# Antibody substitutions against a YCII-related domain protein

An arginine on a target helix was the most distinctive residue of the binding site, met by the antibody through charge pairing, backbone hydrogen bonding and nonpolar contact at once. The target was a YCII-related domain-containing protein from Actinomycetes, and the binder was an antibody Fv. All structures and binding effects described here were computed, and only experiments could confirm them.

Target sequence: MTWFIIDTTYTDDRDLLQATRPAHRDYLRALVDRGVVVGAGPWGDDLGGMFIAAVADRAELDAVLAADPYTTEGVVARQVVREWKPVLGRIAQP

Starting Fv: VH: QVQLQESGPGLVKPSQTLSLTCSFSGFSLKTRSMNVGWIRQPSGKGLEWLAYIFMRIGESYNPSLKSRLTISKDTSKNQVSLKITSVTAADTAVYFCARVFSMHFDYWGQGTLVTVSS VL: DIQMTQSTSSLSASVGDRVTITCRASQRIFLLLAWYQQKPGKAVKLLIYYIDKLQSGVPSRFSGSGSGTDYTLTISSLQQEDFATYFCQQGFNFTSTFGQGTKLEIK

Backbone model:
Amino acid sequence: MTWFIIDTTYTDDRDLLQATRPAHRDYLRALVDRGVVVGAGPWGDDLGGMFIAAVADRAELDAVLAADPYTTEGVVARQVVREWKPVLGRIAQP
Amino acid sequence: QVQLQESGPGLVKPSQTLSLTCSFSGFSLKTRSMNVGWIRQPSGKGLEWLAYIFMRIGESYNPSLKSRLTISKDTSKNQVSLKITSVTAADTAVYFCARVFSMHFDYWGQGTLVTVSS
Amino acid sequence: DIQMTQSTSSLSASVGDRVTITCRASQRIFLLLAWYQQKPGKAVKLLIYYIDKLQSGVPSRFSGSGSGTDYTLTISSLQQEDFATYFCQQGFNFTSTFGQGTKLEIK
Repeated sequence: MTWFIIDTTYTDDRDLLQATRPAHRDYLRALVDRGVVVGAGPWGDDLGGMFIAAVADRAELDAVLAADPYTTEGVVARQVVREWKPVLGRIAQP
Repeated sequence: QVQLQESGPGLVKPSQTLSLTCSFSGFSLKTRSMNVGWIRQPSGKGLEWLAYIFMRIGESYNPSLKSRLTISKDTSKNQVSLKITSVTAADTAVYFCARVFSMHFDYWGQGTLVTVSS
Repeated sequence: DIQMTQSTSSLSASVGDRVTITCRASQRIFLLLAWYQQKPGKAVKLLIYYIDKLQSGVPSRFSGSGSGTDYTLTISSLQQEDFATYFCQQGFNFTSTFGQGTKLEIK
């Protein structure tokens, strides 16, 4: 499994963001329950969010991102994706 | 309450372009994005997805049919249209439109039959 | 392209039976698996999405399960109104593919 960090910036449409957030969280919760998402949450300023995914490769990640209600409803302005290797801390333990 | 209704020509001659329209009620394309998909079913056969349109991000097509398909929207009429060019008898089917939510179809129209025949 | 296979085209069962319908994907599709019910003269109805999440208004006798490439729809106690054709569907990668369908008939 390869871990990725996904840094999402939202659009300026705060009403769309709030209307879509329950569906987005439902989607991410289902992925957490299946071990695809390791953790997720908004940044402190609520202008974007971050989550950690564990998938086979980037192609699988891209498909997971594509089905996110934030993506299909147009909440996402930009995403930055980086592969991450957990080395230290509780999150790095089996 | 969300409702979708397909309309189409009923009969189309081979080599012509098939045009289909999906009309909605219970919400407006002007006030909220509604994502729509088209699915068809030949008589006695299974379901075949044709296209998605995501109101804010764009379109996706069945790769085996992509060169013949065009999906478009008209927000002023609360409608989505599908065109299929160069039709043959293989395009005879019931055509459905459906609301898309996170890549699945949660509300469907009743379908409209299109027959391709000389 | 992701293919969805429902190897059983029809099943016969009686009211009260526990019925399972299976679906296999040609590759991993994660969460993006749904089940639909089709009856003649009725709109197609979504039953299950995200593998195991029940759509609002669908009776609790319907359930979904699976992981990786193998997925199952279960009807715990078959009712008269459940005789229909059932399709699985994947939505991975901005595309969609349906299984061939499984017709559930009265025994």

Antibody residues are marked HC (heavy chain) or LC (light chain) and numbered sequentially along each chain. In the starting model, the arginine, target R34, was engaged by LC I51, LC D52 and the backbone of LC G66. The HC loops lay mainly along target A67 to G74. Each design was made from and compared with the reference, the best design up to that point.

## HC S102I and LC F94Y

With HC S102I and LC F94Y together, the modelled interface deteriorated. In CDR-H3, HC S102 had formed a hydrogen bond to the backbone of target A67. Isoleucine, lacking a hydroxyl, rested against target P69 instead. In CDR-L3, the tyrosine kept the contact with target A66 and added a hydrogen bond to its backbone. Losing the serine may have outweighed that gain, although the effects were not separated. The starting design remained the reference.

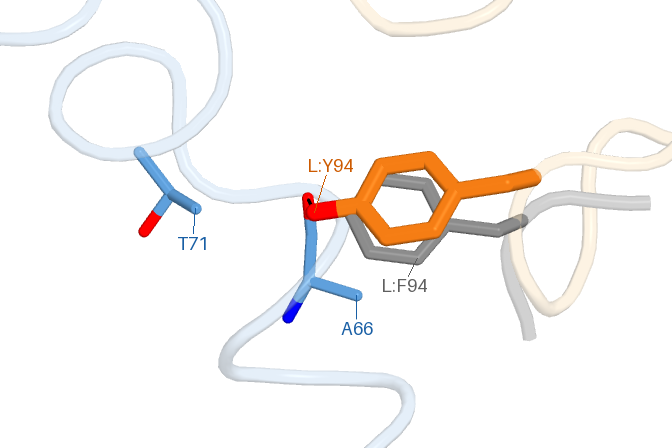
LC F94Y is shown with the old side chain in gray, the new one in orange, and target A66 and T71 in blue. These views use one predicted model apiece and draw its polar contacts as dashes; a bond that most other predictions lack is treated as absent in the text.

## HC R56N and LC F94Y

Pairing HC R56N with LC F94Y improved the modelled interface. In CDR-H2, HC R56 had lain against target L16 and G74 and hydrogen-bonded to the backbone of target E73. Asparagine gave up only the leucine contact, suggesting that a short, neutral amide was enough here. LC Y94 contacted target A66 as phenylalanine had, this time without a hydrogen bond. These contacts did not explain the gain, and neither substitution could be credited alone. Both were carried forward.

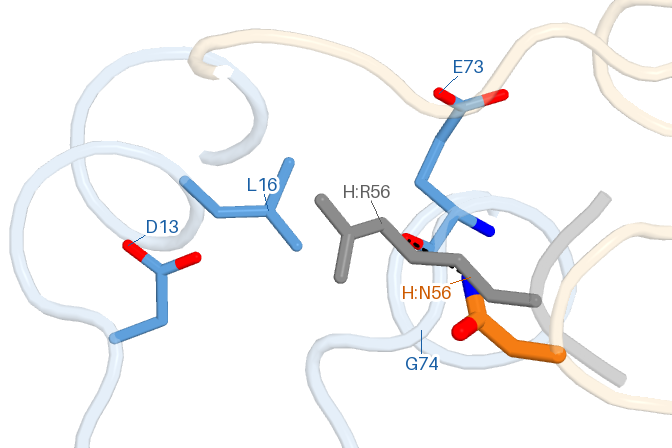
HC R56N is shown with target D13, L16, E73 and G74.

## HC S102L

HC S102L caused the modelled interface to deteriorate sharply. The antibody could no longer be placed reliably on the target, so no contacts could be assigned to the leucine. Both designs with a bulky aliphatic residue here had fared worse, which suggested a need for serine's small size, its hydrogen bond to the target A67 backbone, or both. Serine was retained.

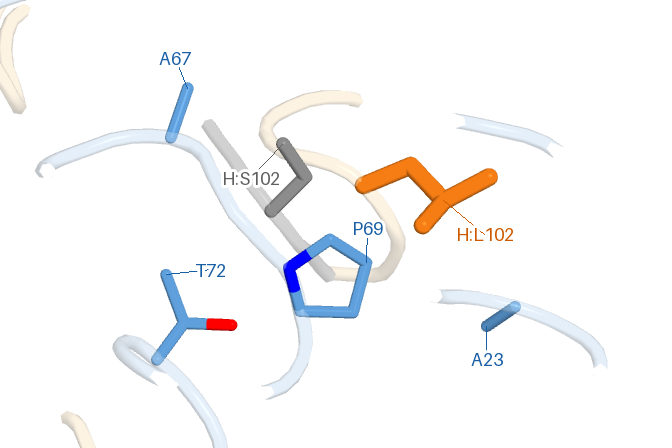
HC S102L is shown near target A23, A67, P69 and T72.

## LC L31I

The modelled interface improved with LC L31I. Before and after, this CDR-L1 side chain sat against target Y27, A30, L31 and R34, a helical surface that was largely nonpolar apart from the arginine's charged tip. The unchanged partners offered no direct explanation. Isoleucine branches closer to the backbone than leucine and may have fitted that surface more closely. This design became the reference.

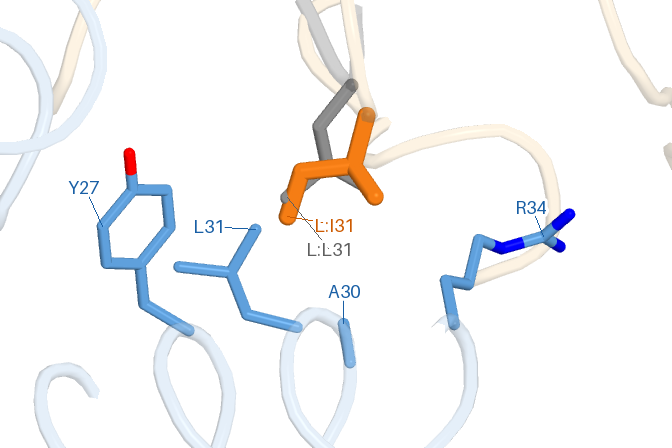
LC L31I is shown beside target Y27, A30, L31 and R34.

## LC F30I

LC F30I, at the adjacent CDR-L1 position, improved the modelled interface. Phenylalanine had contacted target V36, V55, E60 and V64, and isoleucine kept all but V55. Nearby, LC L32 gained contact with target A63, and LC F92 with target E60. The smaller hydrophobic residue probably still suited this valine-rich patch while letting its neighbours settle against the helix. The substitution was carried forward.

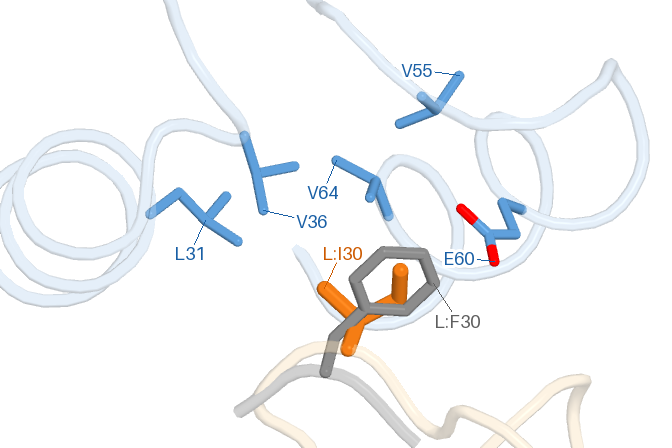
LC F30I is shown among target L31, V36, V55, E60 and V64.

## HC K30I

After HC K30I, the modelled interface was essentially unchanged. The CDR-H1 lysine had leaned on target A19, whereas isoleucine only grazed it. Neither that contact nor the positive charge appeared to matter much, and the reference kept its lysine.

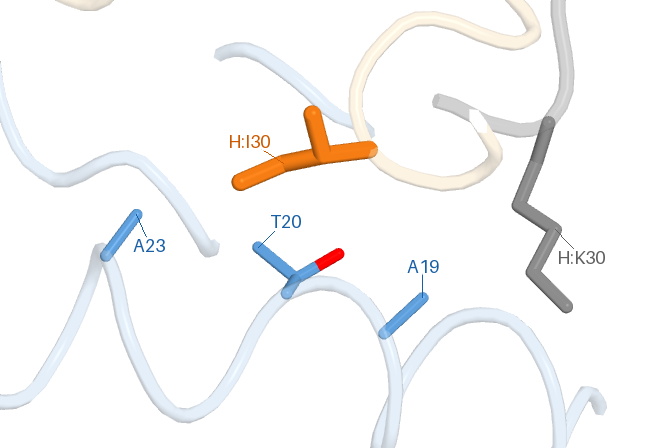
HC K30I is shown near target A19, T20 and A23, with the old binder superimposed on the new pose.

## HC R32P and HC I57V

The modelled interface deteriorated when HC R32P was combined with HC I57V. In CDR-H1, a salt bridge to target D13 gave way to a proline contact with target E73. In CDR-H2, valine met target T72, where isoleucine had met target T71. HC N56 regained a hydrogen bond to the target E73 backbone that had lapsed in the reference. However, HC N35 lost its bond to the target T72 backbone, HC F101 lost contact with target P69, and HC M103 with target A66.

Such scattered changes suggested a shift in how the HC loops were seated. Proline's backbone constraint or valine's shorter reach could have been responsible, and neither substitution was kept.

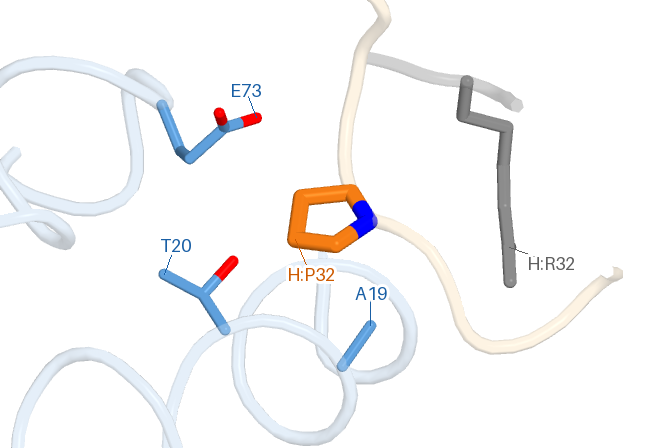
HC R32P is shown with target A19, T20 and E73, with the old binder overlaid on the new pose.

## HC S33K

HC S33K left the modelled interface about level with the reference. This CDR-H1 serine had hydrogen-bonded to target E73 at the start, but in the reference it only brushed target T72 and E73. Lysine also made marginal contact with the glutamate, forming no salt bridge despite its complementary charge. The bridge from HC R32 to target D13 was lost. The substitution was not adopted.

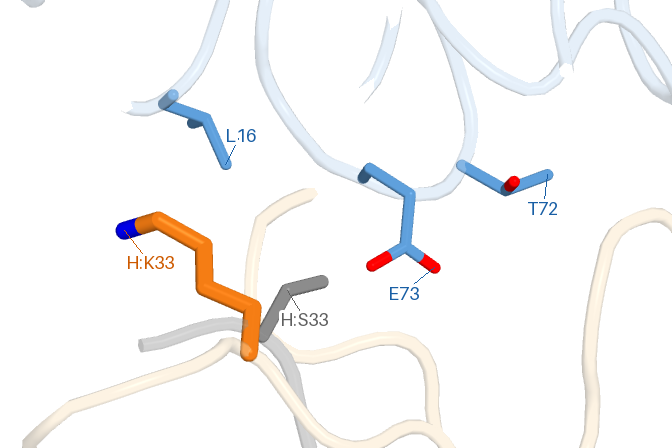
HC S33K is shown near target L16, T72 and E73.

## HC R32K

With HC R32K, the modelled interface held steady. Lysine preserved the charge but lost the salt bridge to target D13 and found no lasting partner. The bridge therefore seemed to contribute little, as is common for ion pairs open to water, and its loss alone was unlikely to explain the earlier result with proline. Arginine stayed in the reference.

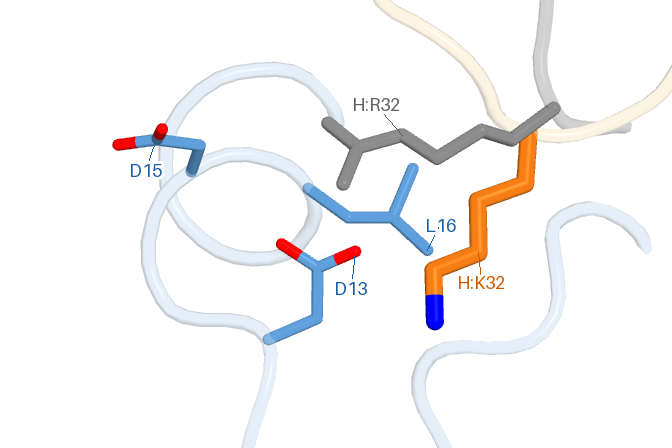
HC R32K is shown with target D13, D15 and L16.

## LC I51T

LC I51T made no appreciable difference to the modelled interface. Both isoleucine and threonine at this CDR-L2 position lay against target R34. They share a branched beta carbon, which may have been enough to flank the arginine despite threonine's greater polarity. The reference was retained.

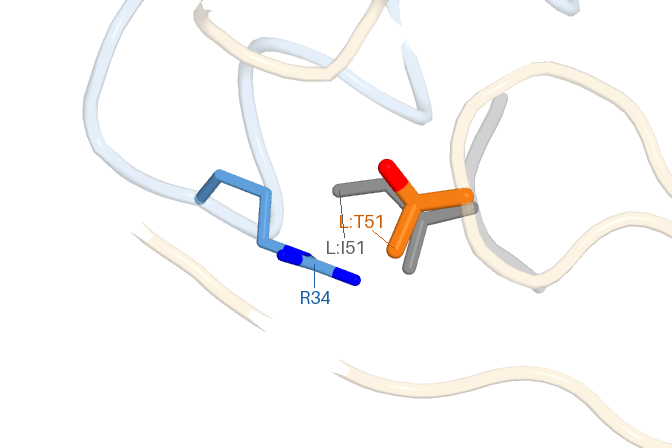
LC I51T is shown beside target R34.

## HC S33R

The modelled interface neither improved nor deteriorated noticeably with HC S33R. Where serine had skimmed target T72 and E73, arginine made glancing contact with target L16, E73 and G74. HC R32 again lost its salt bridge to target D13. Neither basic residue tried here had turned the nearby glutamate into an advantage, and serine remained.

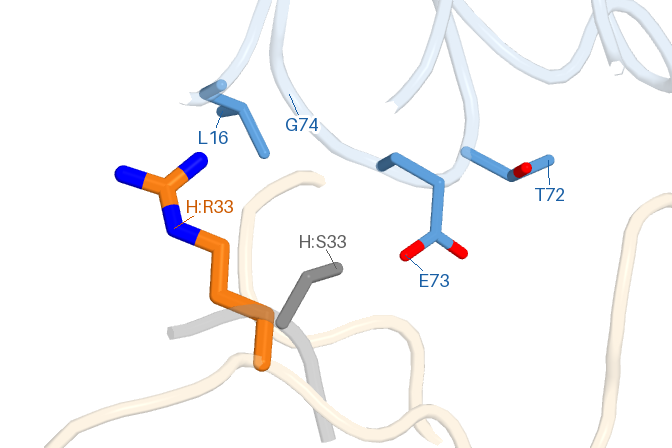
HC S33R is shown among target L16, T72, E73 and G74.

## HC L29V

HC L29V left the modelled interface much as it was. Neither side chain at this CDR-H1 position made persistent contact with the target. The salt bridge from HC R32 to target D13 and the hydrogen bond from HC N35 to target E73 both disappeared, possibly through a small loop adjustment, without evident cost. Valine was not carried forward.

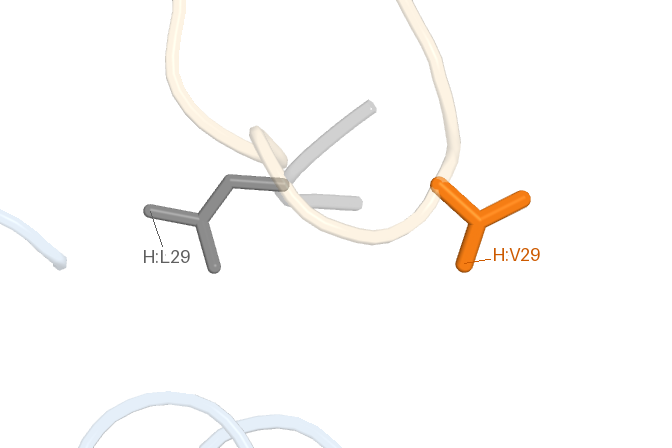
HC L29V is shown with the old binder superimposed on the new pose and no target residue close enough to draw.

## LC N93L

Little changed in the quality of the modelled interface with LC N93L. The CDR-L3 asparagine had scarcely reached target A63, while leucine rested against target D62 and A63. HC S33 gained a hydrogen bond to the target E73 backbone, but HC N35 lost its bond to that residue and HC R32 its bridge to target D13. The gains and losses may have cancelled or each been minor. The reference stood.

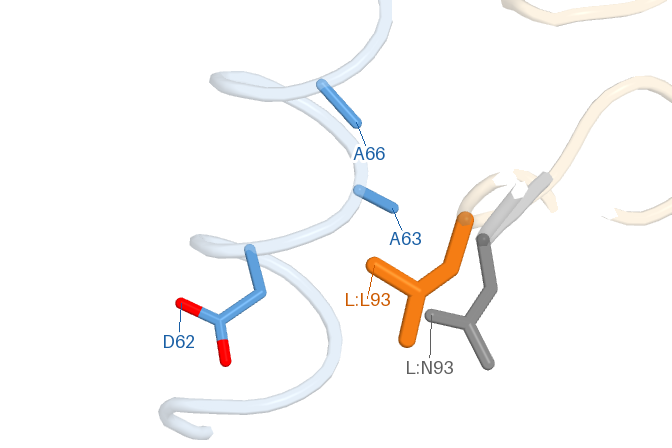
LC N93L is shown next to target D62, A63 and A66.

## LC Y50F

With LC Y50F, the modelled interface deteriorated. The CDR-L2 tyrosine had covered target Y27 and A30, but phenylalanine reached only target Y27, and LC I31 also lost contact with target A30. No hydrogen bond to the target had been evident for the hydroxyl, so it may instead have helped through its added reach or by positioning the ring. Tyrosine was retained.

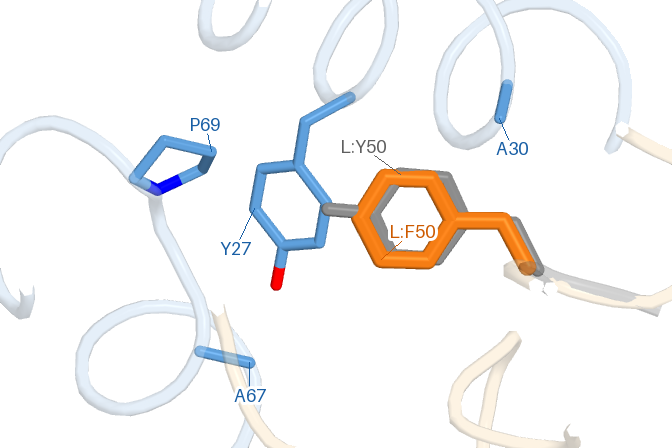
LC Y50F is shown with target Y27, A30, A67 and P69.

## HC N35Y

The modelled interface deteriorated severely with HC N35Y. The CDR-H1 asparagine had hydrogen-bonded to target E73 and the backbone of target T72, whereas tyrosine only brushed them. HC F54 lost contact with target T72, HC I57 moved from target T71 to T72, and HC R32 lost its salt bridge. A new hydrogen bond from LC Y94 to the target A66 backbone did not compensate. The ring was probably too large for a site suited to a compact amide, and the substitution was dropped.

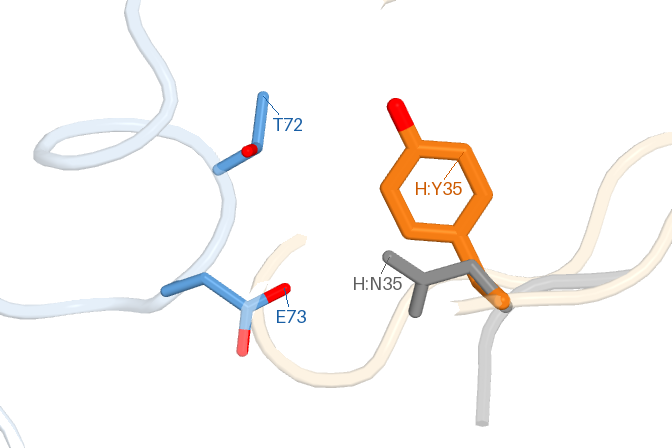
HC N35Y is shown beside target T72 and E73, with the old binder overlaid on the new pose.

## The best design

The best design carried HC R56N, LC F30I, LC L31I and LC F94Y. Its modelled interface was greatly improved over the start and was predicted with confidence.

Final Fv: VH: QVQLQESGPGLVKPSQTLSLTCSFSGFSLKTRSMNVGWIRQPSGKGLEWLAYIFMNIGESYNPSLKSRLTISKDTSKNQVSLKITSVTAADTAVYFCARVFSMHFDYWGQGTLVTVSS VL: DIQMTQSTSSLSASVGDRVTITCRASQRIIILLAWYQQKPGKAVKLLIYYIDKLQSGVPSRFSGSGSGTDYTLTISSLQQEDFATYFCQQGFNYTSTFGQGTKLEIK

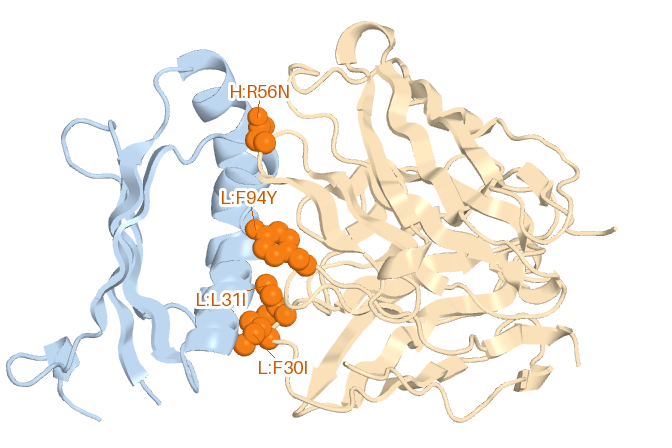
The whole final complex is shown with the target in pale blue, the binder in pale orange and the side chains that differ from the start as orange spheres.

## What the predictions favored at this site

On the LC side, the predictions favored branched aliphatic residues against the target helices: LC I30 at target V36, E60 and V64, and LC I31 at target Y27, A30, L31 and R34. Tyrosine was preferred at LC 50, beside target Y27 and A30. The best model also paired LC D52 with target R34 and LC R28 with target E60, although those positions were never varied.

On the HC side, the predictions favored small polar residues able to bond to the target backbone, notably HC N35 at target T72 and HC S102 at target A67. Nonpolar contacts from HC F54, I57, F101 and M103 surrounded them. HC N56 and LC Y94 were supported only as a pair.

The changes to avoid, on these predictions, were above all bulky residues at HC 35 or HC 102, followed by removal of the LC Y50 hydroxyl and the combination of HC R32P with HC I57V. Extra positive charge at HC 33 brought no predicted benefit, and the salt bridge to target D13 appeared dispensable.